# Substitutions in a minibinder against a bacterial short-chain dehydrogenase

The target is a bacterial short-chain dehydrogenase, possibly a single domain of it.

Target sequence: MAATLHGHGLVVADGALGRAMARLLLDQAPALAVTITGRTPNPAPDTRRLLQQAPDRLAYSVLDLCRDEQLAELGTHLDRLDRPLRLVFNASGWLHGPARYQTPEKRLAALQRSALRQSFAVNAWGPVLLAQAVEPVLKRSGQAWFASLSARVGSIGDNHLGGWYSYRAAKAAQNQLLKTVALEWRRTMPGVCVACLHPGTTDSPLSKPFQARVPPARLFTPDFSAAALLGVLLGLTPQDSGGFWAWDGQPVPW

Starting binder: MDELLKEVEKLREKAFKAYLKALKEGDKEAMKKAFRAYDILNALVRKLKKEKEKEEEEEEEEEEED

All structures and binding outcomes here are in silico predictions, not measurements.

Mutant 1. Our calculations indicate that R12L strongly disfavors complex formation, leaving no reliable binding pose. R12, in the binder's first helix, only grazes target T221. Leucine may suit this polar edge poorly, but so light a contact does not explain so large a loss.

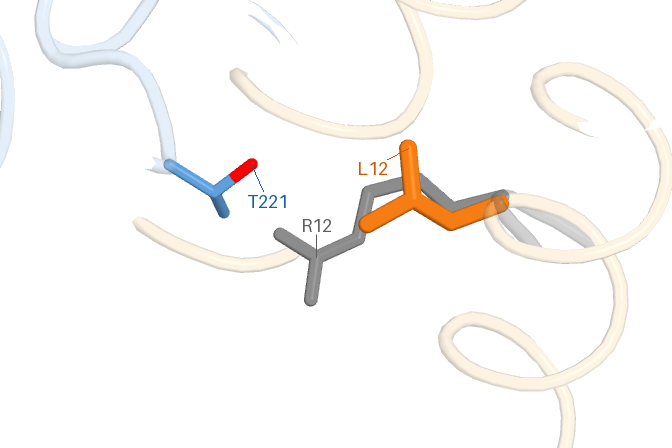
R12L near target T221, overlaid on the earlier pose, with the old side chain gray, the new one orange and target residues blue. The close-ups each come from a single predicted structure, whose polar contacts are dashed; only those that persist from model to model count as bonds in the text.

Mutant 2. Carrying Y38V, the design is probably a weaker binder than the baseline. Y38, in the second helix, hydrogen-bonds to target T221 and lies against F224, whereas valine keeps only the F224 contact. The pose shifts: binder R12 and E13 find new contacts, but F16 and Y19 lose part of their hold on the target helix bearing D223 and A227. Valine is likely too small to replace the ring.

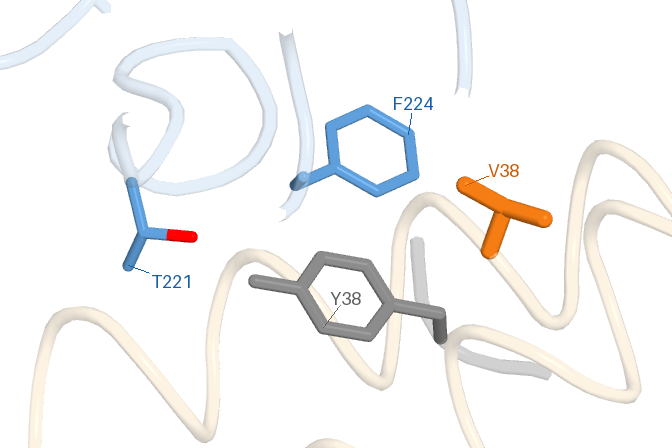
Y38V with target T221 and F224.

Mutant 3. Bearing the L20Y substitution, the binder is predicted to bind far less strongly and has no dependable pose. L20, in the first helix, hydrogen-bonds to target Q28 through its backbone. Tyrosine could do the same, so its bulkier side chain is the likelier problem.

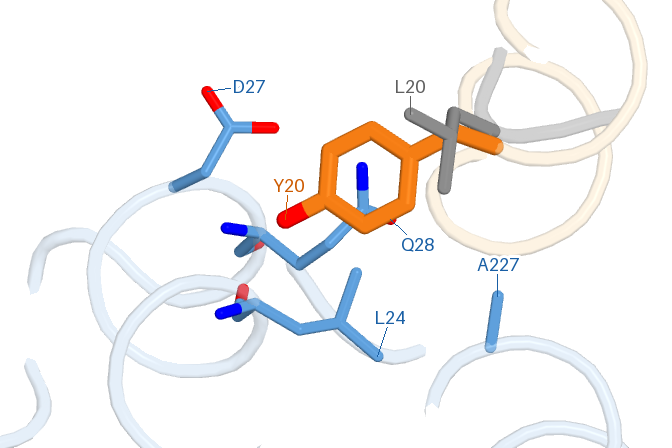
L20Y overlaid on the earlier pose, with target L24, D27, Q28 and A227.

Mutant 4. For R46N, the computed verdict is beneficial. R46, in the second helix, rests against target loop residues P216 and L219. Asparagine stays against P216 and hydrogen-bonds to the backbone of both, while binder K50 gains a bond to the backbone of target V214. A short amide seems well matched to the loop's exposed main chain. R46N becomes the baseline.

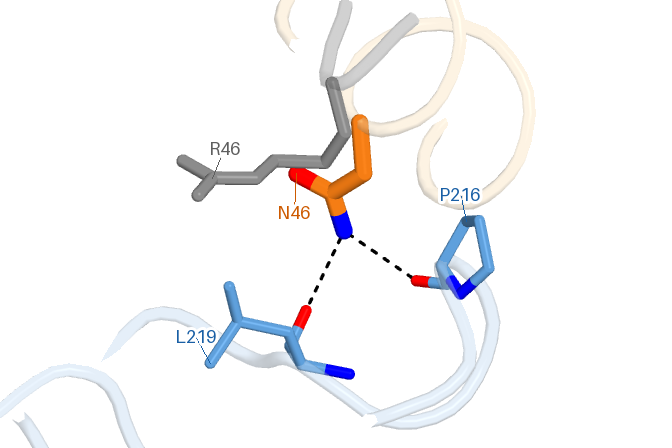
R46N with target P216 and L219.

Mutant 5. The calculations find E64D neutral toward complex formation. Neither acid, near the binder's C terminus, makes lasting contact with the target. Binder Y38 recovers its hydrogen bond to target T221, absent in the current baseline, without evident benefit. The baseline stands.

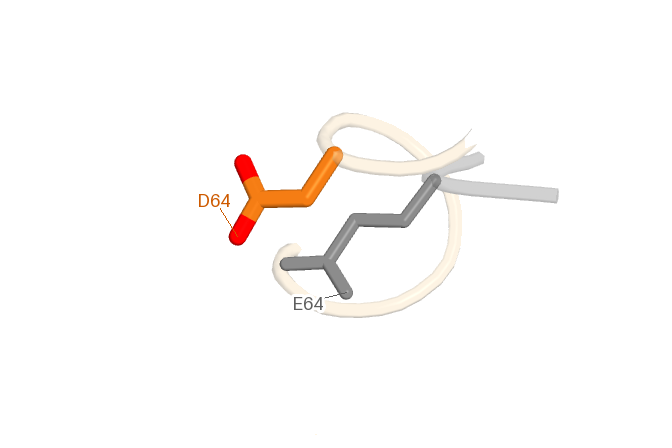
E64D, with no target residue close enough to draw.

Mutant 6. With E25L, the design probably binds no differently from the baseline. Both glutamate and leucine at this first-helix position merely brush target M1, so the added hydrophobicity has little to cover. Binder K50 loses its bond to target V214 at no apparent cost.

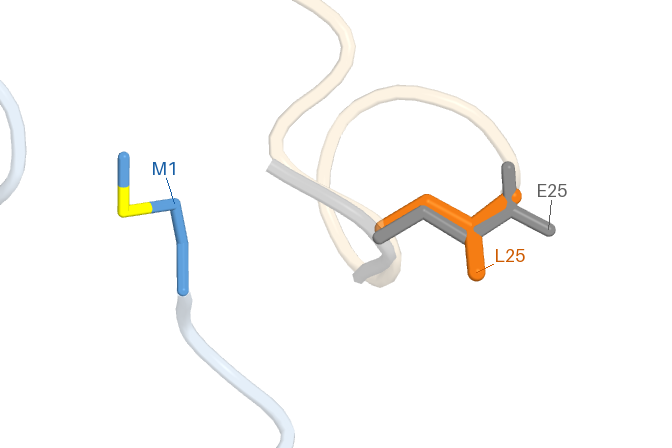
E25L with target M1.

Mutant 7. Bearing Y19F, the binder is expected to bind with about the same strength. Either ring, projecting from the first helix, sits against target A227 and A228. The hydroxyl appears dispensable, and the baseline keeps its tyrosine.

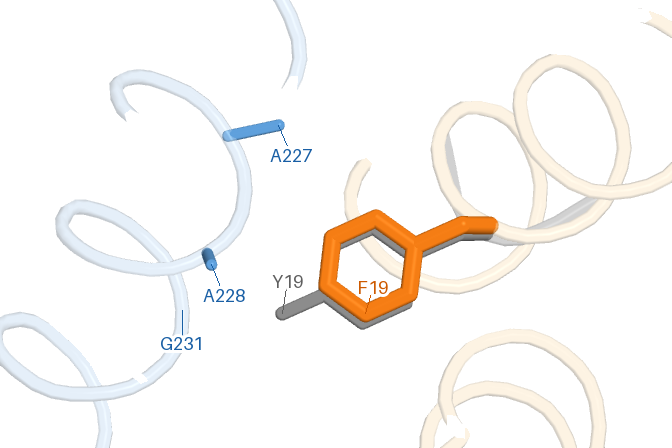
Y19F with target A227, A228 and G231.

Mutant 8. The predicted verdict on K47M is inconsequential. Lysine and methionine in the second helix both lean on target P216, presumably through their nonpolar stems, so the charge seems unimportant. The bond from binder K50 to target V214 again disappears without a penalty.

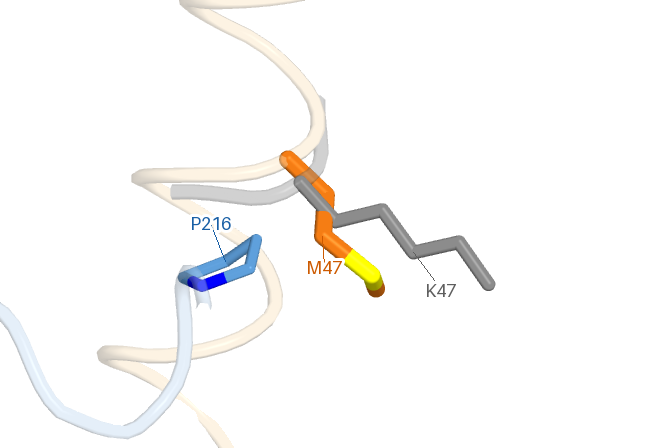
K47M with target P216.

Mutant 9. Our calculations indicate that M31E greatly disfavors complex formation. M31, early in the second helix, just reaches target G231, and glutamate makes no stable contact. Binder Y19 loses target A228 and binder F35 loses target D248, which small gains at binder Y38 and N46 do not offset. A charge beside these aromatic residues may unsettle their packing, though the direct contacts reveal little.

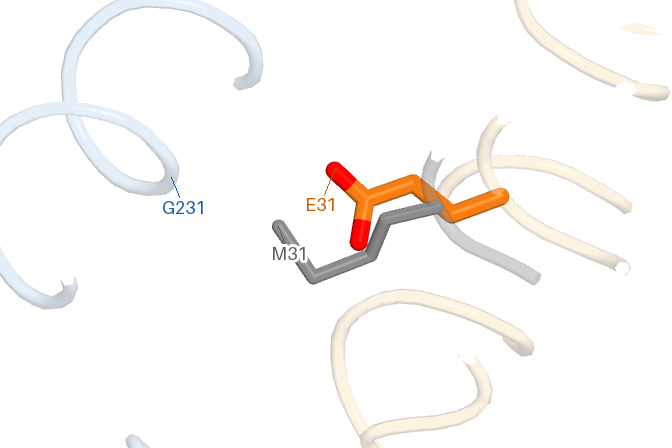
M31E with target G231.

Mutant 10. Carrying L20R, the design is probably a weaker binder than the baseline. Arginine retains the backbone bond to target Q28 and adds contact with target L24, while binder K50 loses target V214. These changes do not account for the decline. Together with L20Y, the result suggests a preference for a medium-sized aliphatic side chain.

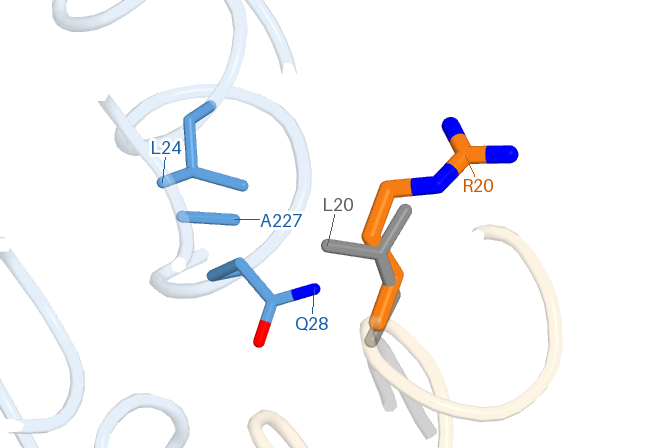
L20R with target L24, Q28 and A227.

Mutant 11. With N46K, the binder is predicted to bind much less strongly, and no trustworthy pose emerges. Lysine lacks the amide with which N46 bonds to the backbone of target P216 and L219. That plausibly contributes, but it leaves unexplained why lysine fails to give a pose when the original arginine does.

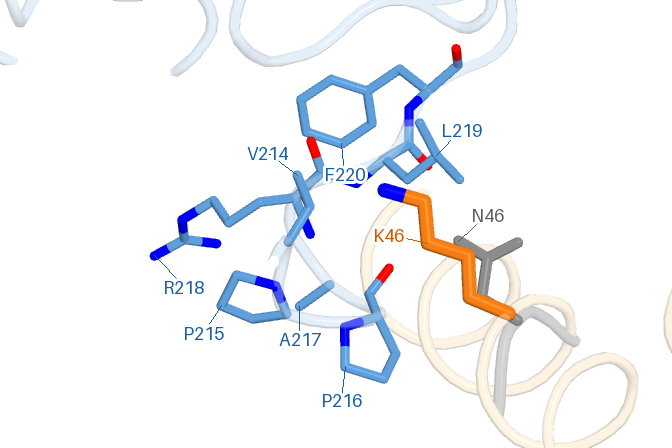
N46K overlaid on the earlier pose, with the target loop from V214 to F220.

Mutant 12. The modelled verdict on Y38W is beneficial. In the baseline, Y38 rests only on target F224, whereas tryptophan spans both F220 and F224. Binder Y19, L23 and N46 also gain contact with target F224, A227 and L219, respectively, although binder F35 loses target D248. Given the decline with valine, broad aromatic coverage seems more valuable here than a hydroxyl. Y38W joins R46N in the baseline.

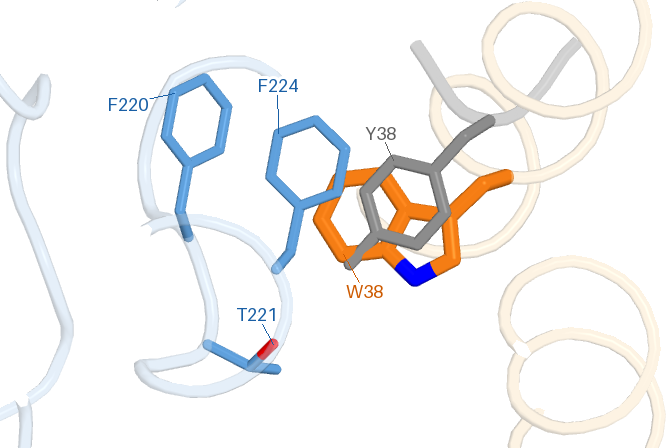
Y38W with target F220, T221 and F224.

Mutant 13. The calculations show A43P disfavoring complex formation. Proline touches target P216 and A217 just as alanine does. However, binder Y19 and L23 lose their new contacts, and the salt bridge from binder D39 to target R218 breaks. Proline lacks the backbone NH that a helix needs and may distort the second helix.

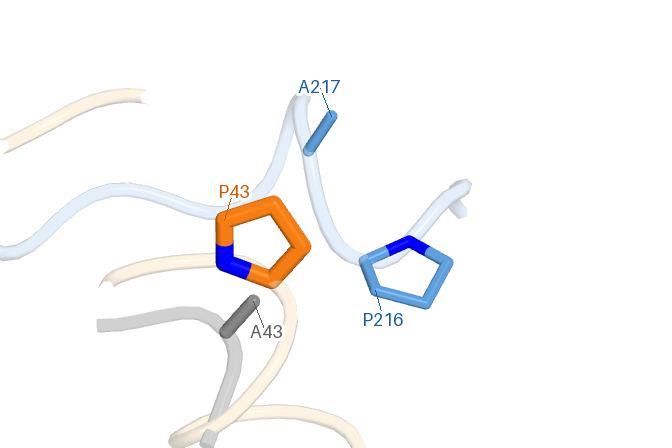
A43P with target P216 and A217.

Mutant 14. Carrying N42Y, the design is probably a far weaker binder than the baseline, with no credible pose. N42 reaches from the second helix to hydrogen-bond with the backbone of target L219. Tyrosine removes that amide and likely crowds the loop.

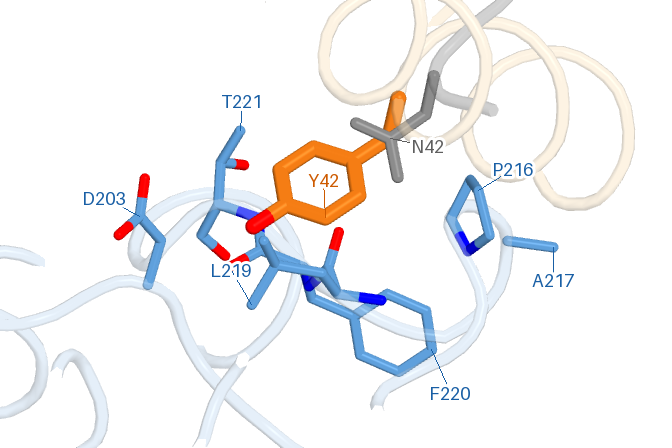
N42Y overlaid on the earlier pose, with target residues including P216, L219, F220 and T221.

Mutant 15. Bearing F16N, the binder is expected to bind far less strongly, and its placement becomes uncertain. F16 extends from the first helix across target D223, F224 and A227. A small polar side chain presumably cannot cover this largely nonpolar patch, even though asparagine suits the nearby loop.

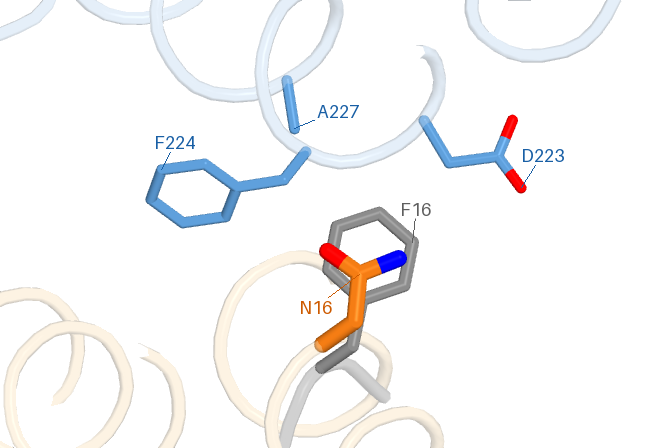
F16N with target D223, F224 and A227.

Mutant 16. For K24E, the computed verdict is inconsequential. Binder K24, in the first helix, makes backbone hydrogen bonds with target M1 and Q28 and lies against A3 and Q28. Glutamate only skims M1 and Q28. The bond from binder L20 to target Q28 and the salt bridge from binder D39 to target R218 also vanish, so these polar links appear expendable.

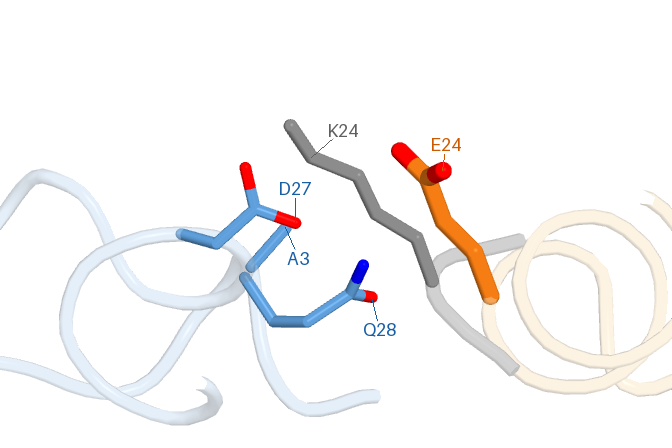
K24E with target A3, D27 and Q28.

Mutant 17. Our calculations indicate that K24M favors complex formation. Methionine keeps the main-chain bond to target M1 and contact with Q28, but gives up A3 and the bond to Q28. Binder L20 trades its own hydrogen bond for packing against target L24 and Q28, and binder L23 reaches target G231, while binder Y19 loses target A227. Since lysine and glutamate fare alike, an uncharged side chain may be what lets the neighboring leucines settle closer. K24M is carried forward.

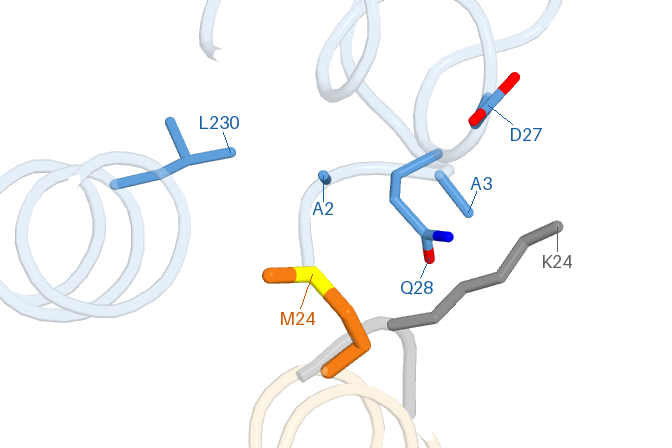
K24M with target residues including A3, Q28 and L230.

Mutant 18. With N46E, the design is probably a weaker binder than the baseline. Glutamate touches target P216 and A217 but loses both backbone hydrogen bonds, as expected for a carboxylate that cannot donate to carbonyls. The pose shifts: binder Y19 and L20 gain hydrogen bonds, but binder F16, Y19 and L20 lose packing against target D223, F224 and L24, respectively.

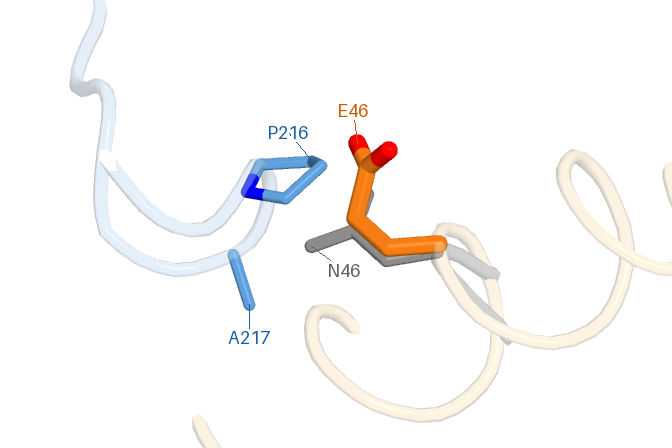
N46E with target P216 and A217, the old binder overlaid on the new pose.

The best design is K24M+Y38W+R46N, which has a confidently modelled interface and is predicted to bind far better than the starting binder.

Final binder: MDELLKEVEKLREKAFKAYLKALMEGDKEAMKKAFRAWDILNALVNKLKKEKEKEEEEEEEEEEED

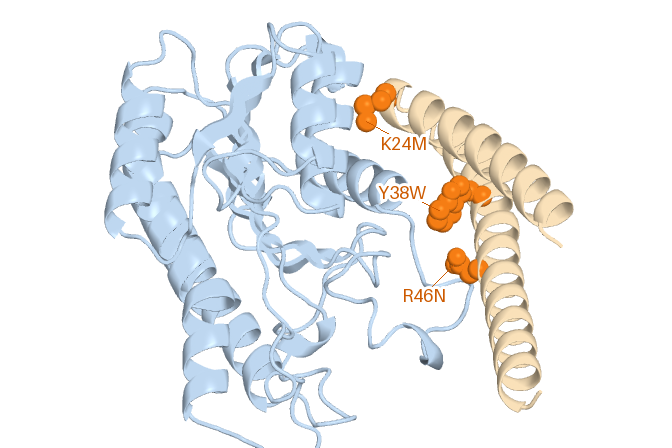
The final complex, with the target pale blue, the binder pale orange and the substituted side chains as orange spheres.

The predictions favor an aromatic cluster around target F224, formed by binder F16, Y19, F35 and W38. Tryptophan is the best residue tried at 38, where it also reaches target F220, and either tyrosine or phenylalanine serves at 19. Along the target loop from P216 to L219, they favor short amides at binder positions 42 and 46 that bond to the backbone, with alanine at 43. Near target L24, Q28 and G231, the preferred binder residues are nonpolar: L20, L23, M24 and M31.

The predictions argue against small side chains at binder positions 16 and 38, tyrosine at 20 or 42, charges at 20, 31 or 46, and proline at 43. R12 is worth keeping despite its slight contact, while binder positions 25, 47 and 64 tolerate the substitutions tried.